The target is 3-hydroxyacyl-[acyl-carrier-protein] dehydratase FabZ, from Bacillota.

Target sequence: MLDSNQIKDILPHRQPMSMIDRVLEIKEGEYAIGLKNISVADPIFNGHFPDFHIYPGVLLVESMAQVGAVAILSTEEYKGKYAYFAGIEKAKFKKPVRPGDQLIIESKLIKMRHGLGYAEATCKVDDKIVASAKLSFVIADKLA

Starting nanobody, numbered sequentially along the chain: EVQLVESGGGLVQAGGSLRLSCVASGISGSLNGAAWYRQPPGNERDWVATIAAGFPLYADSVKGRFTVSRDNAKNTLYLQMNSLEPEDTATYYCWDFFSDIWGQGTLVTVSS

In silico complex, binder last:
């Protein structure tokens, strides 16, 4: 299990882009399971939407990607590198996500070769899938 | 079914340039991730360059000399090889990440 401080040692992300509260389980280079609490205090609800609080679907995809990045960037081969989206495929949003929800996020690495990766990911609330996507990444040093 | 065909190999003097092409057929989709590898005579296949979503990655031995690019309209992957050295002599293969399919290869020979 990794707390929010330990996640910063693996991911380069910081606020306002750090999405993951805890990593519940990690198998380096294979998968990770993350936890994110959706709080009414999140500034995103000031804009999405001021009087109708629903968590943006694109940030569910970002959360799934960050959990996947934990599994990848925890390996010696990719430690200290950056994960860039190469594609987001078959994203599905099955149920709305609201303040008070706790996301359990699983990202499973399907294939990884020489800086190019492919993962399948899900978000669950109360053990029911609320979103899923297929994600591809390029893992590289900081771009110049 | 995906098929990859490399071309553009040949004999070149050290310091010269070649441009390799890899034409993909039989796929209705993007080559969203593709790579060049090379196999020197008597050696294992080595990674050369990867391209996905416009992000090129290079092996240290070819950085600054080789450029990978893609023309999506022609479903073609390119490798521009400049400042060639005898150590670049190899059979060059293209590879599609998602289908895990290799081309048949094209031979590059760099004479000193």
């Amino acid at each position: 299990m990794l707390d929010s401080n330990q996640i910063k040692d693996i991911l380069p992300h910081r606020q306002p882009m750090s999405m993951i509260d805890r990593v519940l389980e990690i198998k380096e280079g294979e998968y990770a399971i993350g936890l994110k609490n959706i709080s009414v205090a999140d500034p995103i609800f000031n804009g999405h939407f001021p009087d109708f609080h629903i968590y943006p679907g694109v940030l569910l995809v970002e959360s799934m990607a960050q959990v996947g990045a934990v599994a990848i960037l925890s390996t010696e081969e990719y430690k200290g590198k950056y994960a860039y989206f190469a594609g987001i495929e078959k994203a599905k949003f099955k149920k709305p996500v609201r303040p008070g929800d706790q996301l359990i996020i699983e990202s499973k690495l399907i294939k990884m070769r020489h800086g190019l990766g492919y993962a399948e990911a899900t978000c669950k609330v109360d053990d029911k899938i609320v979103a899923s996507a297929k994600l591809s990444f390029v893992i590289a040093d900081k771009l110049a | 079914e995906v098929q990859l065909v490399e071309s553009g190999g040949g004999l070149v003097q050290a310091g010269g340039s070649l441009r390799l092409s890899c034409v993909a057929s039989g796929i209705s989709g993007s080559l969203n991730g593709a790579a060049w590898y090379r196999q020197p005579p008597g050696n294992e296949r080595d990674w050369v360059a990867t391209i996905a979503a416009g992000f090129p990655l290079y092996a240290d031995s070819v950085k600054g000399r080789f450029t990978v690019s893609r023309d999506n309209a022609k479903n073609t992957l390119y490798l521009q090889m400049n400042s060639l050295e005898p150590e670049d002599t190899a059979t060059y293969y293209c590879w599609d990440f998602f289908s895990d399919i290799w081309g048949q290869g094209t031979l590059v020979t760099v004479s000193s």

Every structure and every effect on binding described here was computed rather than measured.

## Mutant 1: F97->Y

With F97->Y, predicted affinity fell below that of the starting design, which remained the incumbent. In the binder's CDR3, F97 had nestled against target K111, L116, G117 and Y118, with a backbone hydrogen bond to K111. The mutant could not be placed reliably, but this largely nonpolar niche may have been a poor home for a hydroxyl.

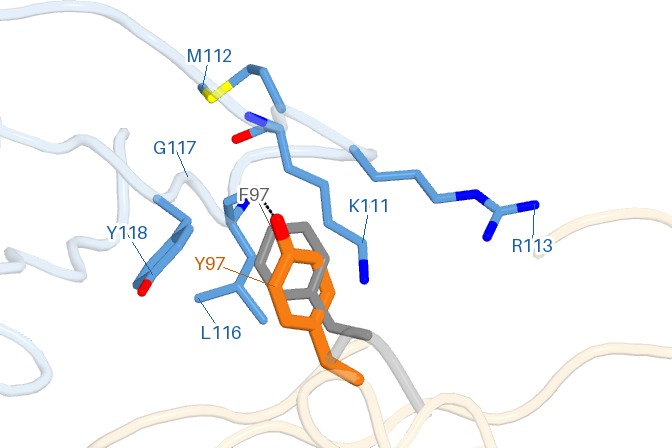
F97->Y near target K111, L116 and Y118, with the old side chain gray, the new one orange and target residues blue. Here and below, any dashes link polar atoms that lie close in one sampled model; the description keeps to bonds found in a majority of the models.

## Mutant 2: F98->W

F98->W left predicted affinity about the same and was not kept. Tryptophan lay against target Y118 and S136, just as phenylalanine had, while binder F97 gained contact with target R113. The larger ring fitted but found no new partner.

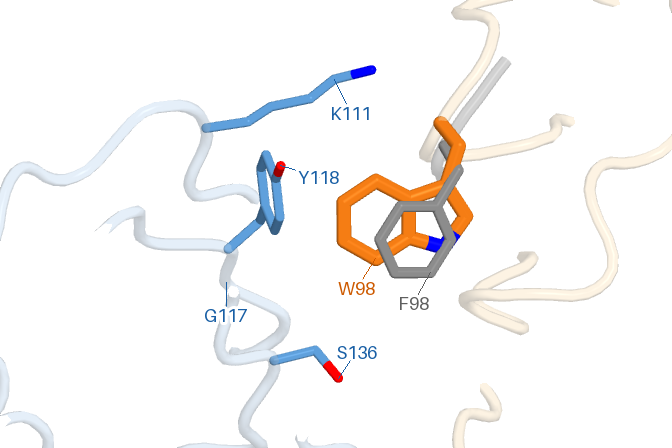
F98->W beside target Y118 and S136.

## Mutant 3: F55->S + F98->S

Computed binding went down with F55->S + F98->S. Binder F55, in CDR2, had covered target Y84, V138 and L143, while F98 had covered target Y118 and S136. Small polar serines probably could not replace that packing, although no dependable pose emerged to show it.

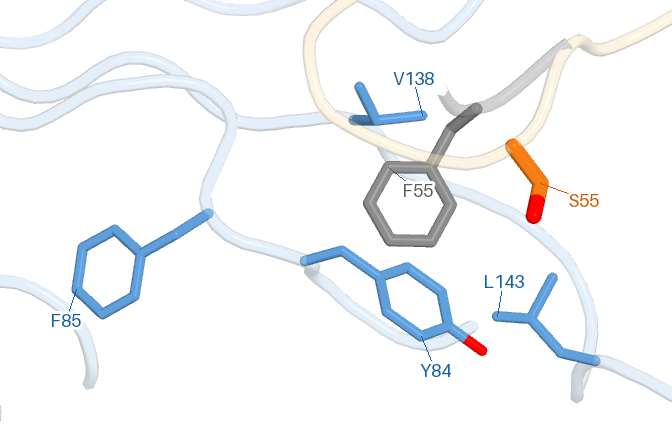
F55->S, laid onto the incumbent's pose, near target Y84, V138 and L143.

## Mutant 4: A53->G + F97->L

Predicted affinity rose with A53->G + F97->L, making this the incumbent. Leucine kept the packing against target K111, L116, G117 and Y118 without the backbone hydrogen bond. Glycine only grazed target A86, where alanine had rested.

Elsewhere, binder W95 and D100 gained contact with target K111, and F98 with target K134, while CDR2 lost some packing. The interface seemed to shift toward CDR3, but neither change can take the credit alone.

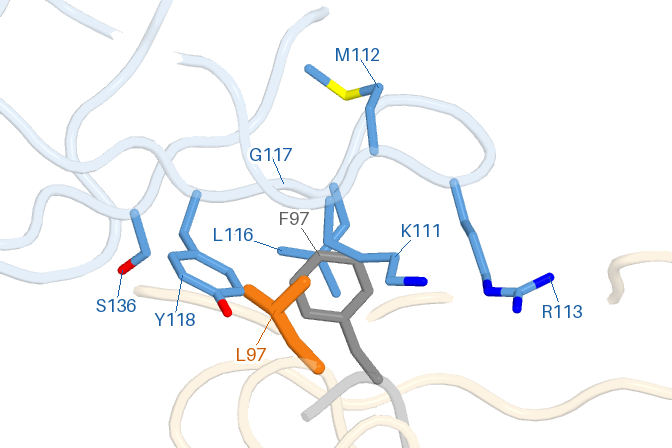
F97->L among target K111, L116, G117 and Y118.

## Mutant 5: G53->L + F98->L

G53->L + F98->L sent computed binding sharply down. Binder G53 had sat at the edge of target A86, and F98 had spanned target E89, Y118, K134 and S136. With no trustworthy pose, crowding at 53 and loss of the broad ring at 98 both remain plausible causes.

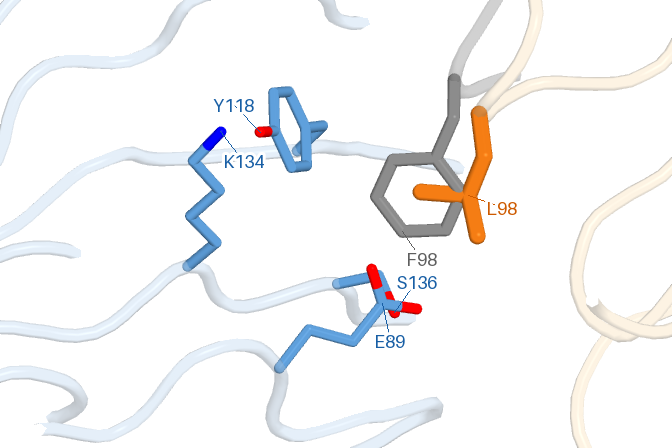
F98->L near target E89, Y118, K134 and S136.

## Mutant 6: A52->V + W95->Q

Predicted affinity was far lower for A52->V + W95->Q. Binder A52 had only skimmed target A86, L116 and V138, whereas W95 had pressed against target K111, R113 and L116. The new pose was uncertain. Glutamine may have lacked the flat face those long side chains lay against, though valine's bulk could also have mattered.

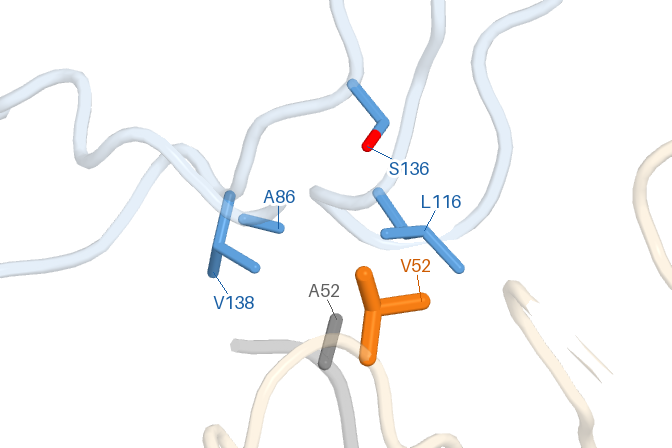
A52->V near target A86, L116 and V138.

## Mutant 7: T50->H + F55->Q

After T50->H + F55->Q, computed binding held roughly steady, and the incumbent stayed. Histidine took over threonine's contact with target L116. Glutamine hardly reached target L143, which F55 had leaned on, and binder L57 lost target V138 and A140. Either that packing mattered little or histidine compensated.

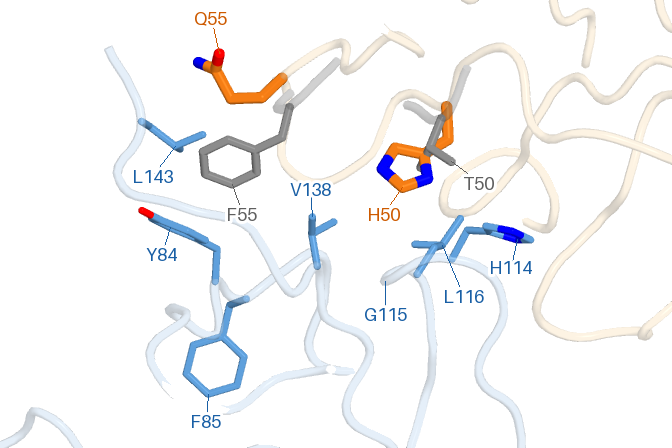
T50->H + F55->Q near target L116, V138 and L143.

## Mutant 8: G33->P + L57->N

Predicted affinity decreased steeply with G33->P + L57->N. Binder G33 had brushed target L116, and L57 had rested on target V138 and A140. No reliable complex was modelled. Proline may have distorted CDR1, or polar asparagine may have suited the hydrophobic patch poorly.

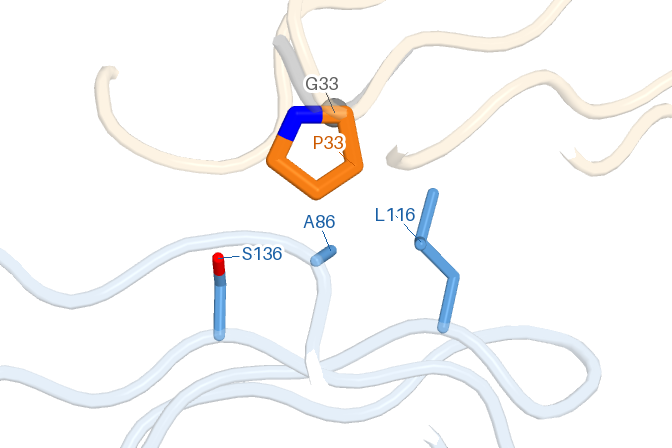
G33->P near target A86, L116 and S136.

## Mutant 9: G33->A + F55->L

G33->A + F55->L made little difference to predicted affinity and was not carried forward. Alanine turned a glancing touch on target L116 into packing, while leucine kept target L143 and also reached Y84. Added contact did not translate into a predicted gain.

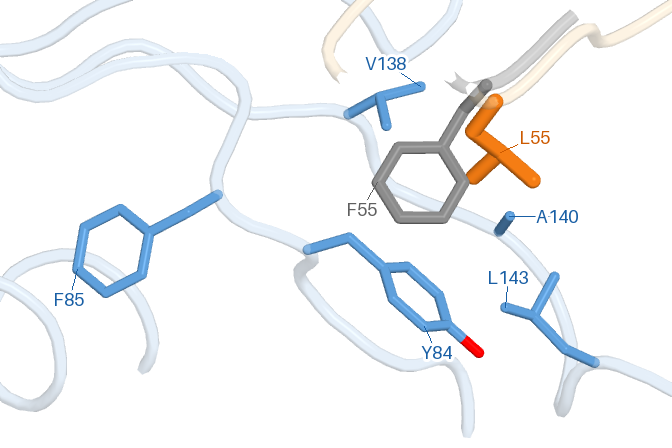
F55->L beside target Y84, V138 and L143.

## Mutant 10: F55->Y

Computed binding was essentially unchanged by F55->Y, so the incumbent stood. Tyrosine retained target L143 and added Y84. The hydroxyl that had been costly at binder position 97 was tolerated here, perhaps because it could remain in water.

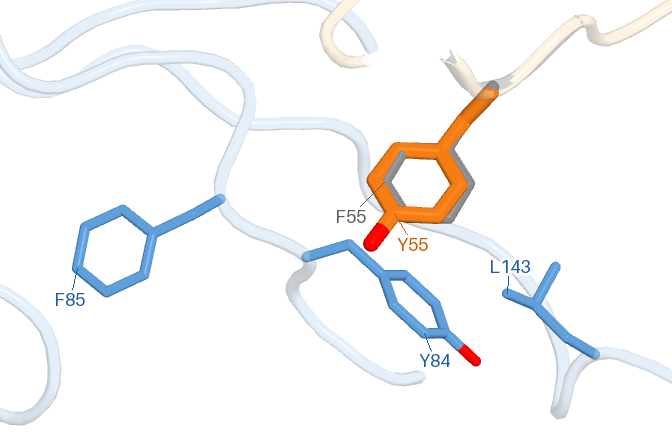
F55->Y beside target Y84, F85 and L143.

## Mutant 11: F55->A + D100->T

With F55->A + D100->T, predicted affinity fell a long way. Binder F55 had touched target L143, and D100 had formed salt bridges with target K111 and R113. The mutant's placement was unresolved. Since position 55 had accepted several replacements, the lost negative charge is the likelier cause, though it was not isolated.

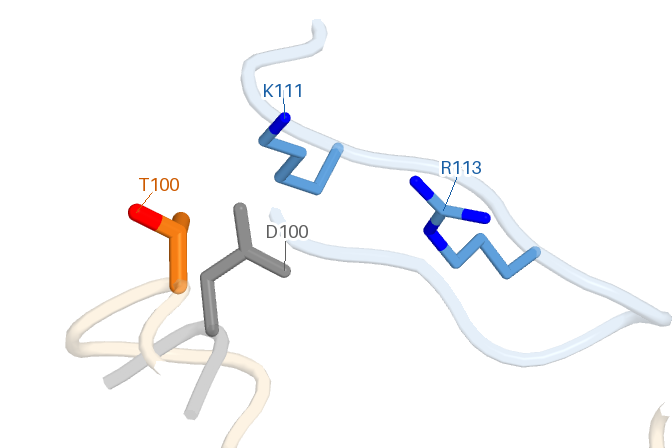
D100->T near target K111 and R113.

## Mutant 12: F98->L + D100->S

Predicted affinity was lower with F98->L + D100->S. Leucine held on to target Y118 but lost the ring's contacts with E89, K134 and S136. Serine scarcely reached target K111, and the salt bridges to K111 and R113 disappeared. Binder L57 also slipped off target A140. Any of these losses could have contributed.

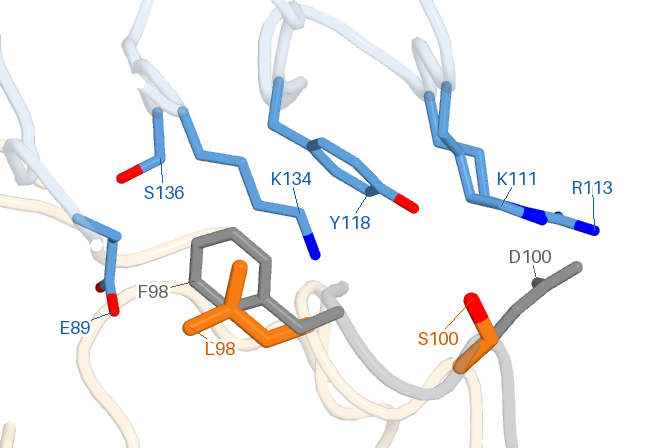
F98->L + D100->S near target K111, R113, Y118 and K134.

## Mutant 13: N32->K + G33->D

Computed binding went up with N32->K + G33->D, and this mutant became the incumbent. Where glycine had only brushed target L116, aspartate packed against it and hydrogen-bonded to target S136. Binder N32 had grazed target E89, while K32 found no stable partner, and L57 lost target A140. The hydrogen bond is an appealing explanation, but the changes were only tested together.

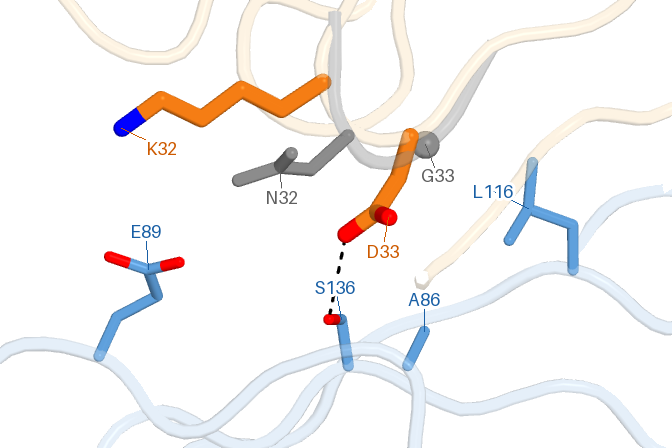
N32->K + G33->D near target E89, L116 and S136.

## Mutant 14: W95->Y + F98->P

W95->Y + F98->P brought a large decrease in predicted affinity. Tyrosine kept target R113 and hydrogen-bonded to it, but gave up tryptophan's contacts with K111 and L116. Proline abandoned target Y118, K134 and S136. Binder P98 and L97 gained backbone hydrogen bonds to target K111, and L57 regained target A140, apparently too little to offset the lost aromatic packing.

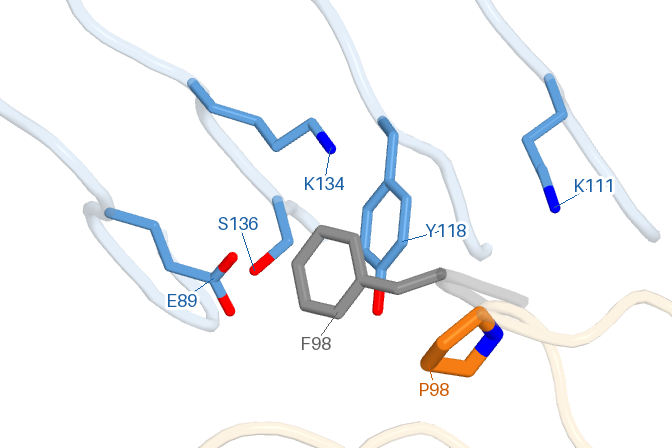
F98->P near target K111, Y118, K134 and S136.

## Mutant 15: P56->E

Predicted affinity increased with P56->E, which joined the incumbent. Neither proline nor glutamate made lasting contact with the target, so the effect was probably indirect. Binder K32 now formed a salt bridge with target E89, and F55 settled against target Y84. Removing proline may have let CDR2 adjust, but the contacts do not reveal the mechanism.

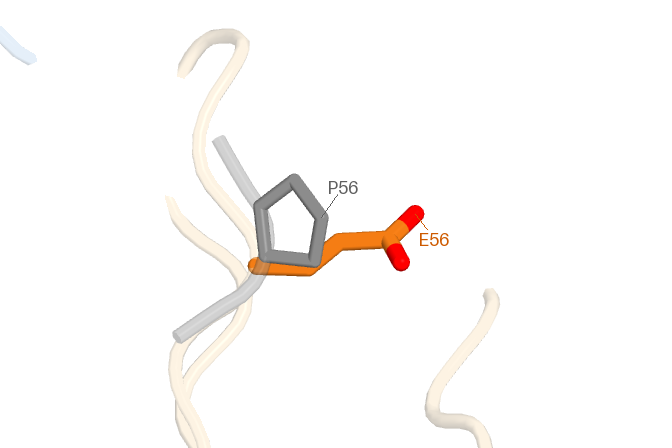
P56->E, with no target residue close enough to draw.

## Mutant 16: G53->A + F98->Y

Computed binding went far down with G53->A + F98->Y. Alanine restored packing on target A86, and binder L57 regained target A140. Tyrosine, however, traded phenylalanine's packing on target Y118, K134 and S136 for a hydrogen bond to S136. That exchange looks costly, although reversing the earlier glycine change may share the blame.

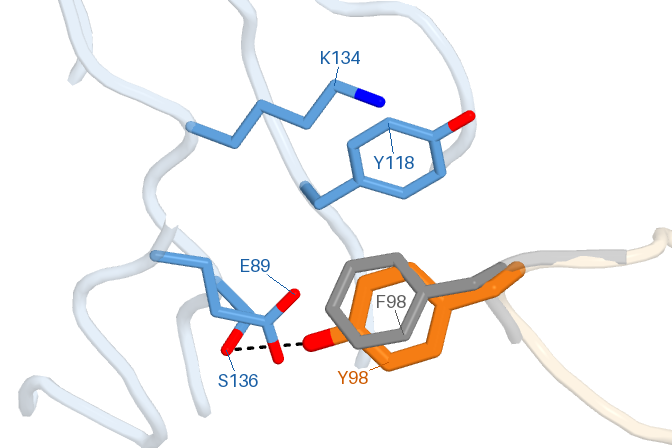
F98->Y near target Y118, K134 and S136.

## The final design

The best design was mutant 15, carrying N32->K + G33->D + A53->G + P56->E + F97->L. Its predicted affinity was far higher than the starting nanobody's, and its interface was modelled with confidence.

Final sequence: EVQLVESGGGLVQAGGSLRLSCVASGISGSLKDAAWYRQPPGNERDWVATIAGGFELYADSVKGRFTVSRDNAKNTLYLQMNSLEPEDTATYYCWDLFSDIWGQGTLVTVSS

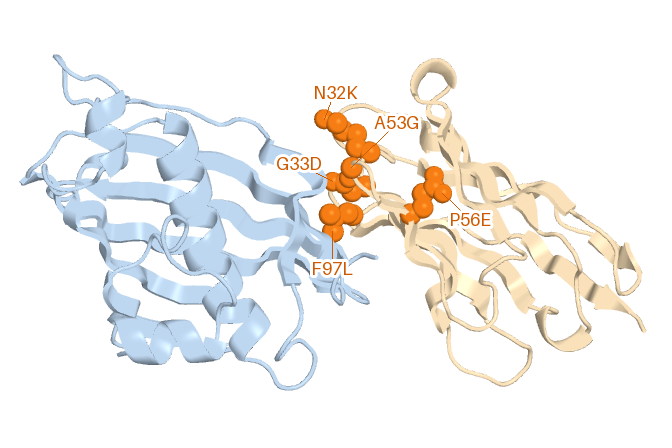
The final complex, with the target pale blue, the binder pale orange and side chains that differ from the start as orange spheres.

## What FabZ wants from a binder

The predictions favored a CDR3 that combined hydrophobic packing with negative charge. Binder W95 lay across target K111, R113 and L116, L97 filled the niche by target G117 and Y118, and F98 covered target Y118, K134 and S136, with tryptophan a tolerated substitute. Acidic D100 paired with target K111 and R113.

Around that core, they favored binder D33 bonding to target S136, K32 facing target E89, and glutamate over proline at binder position 56. Position 55 accepted varied side chains. Framework Y37 and W47 held target H114, and W102 met target R113, though none of these was varied.

The predictions argued against tyrosine at binder position 97. Mutants that replaced W95 or D100, or put serine, leucine, proline or tyrosine at 98, also had lower predicted affinity, always alongside a second change. New hydrogen bonds did not rescue the mutants that gave up aromatic packing in CDR3.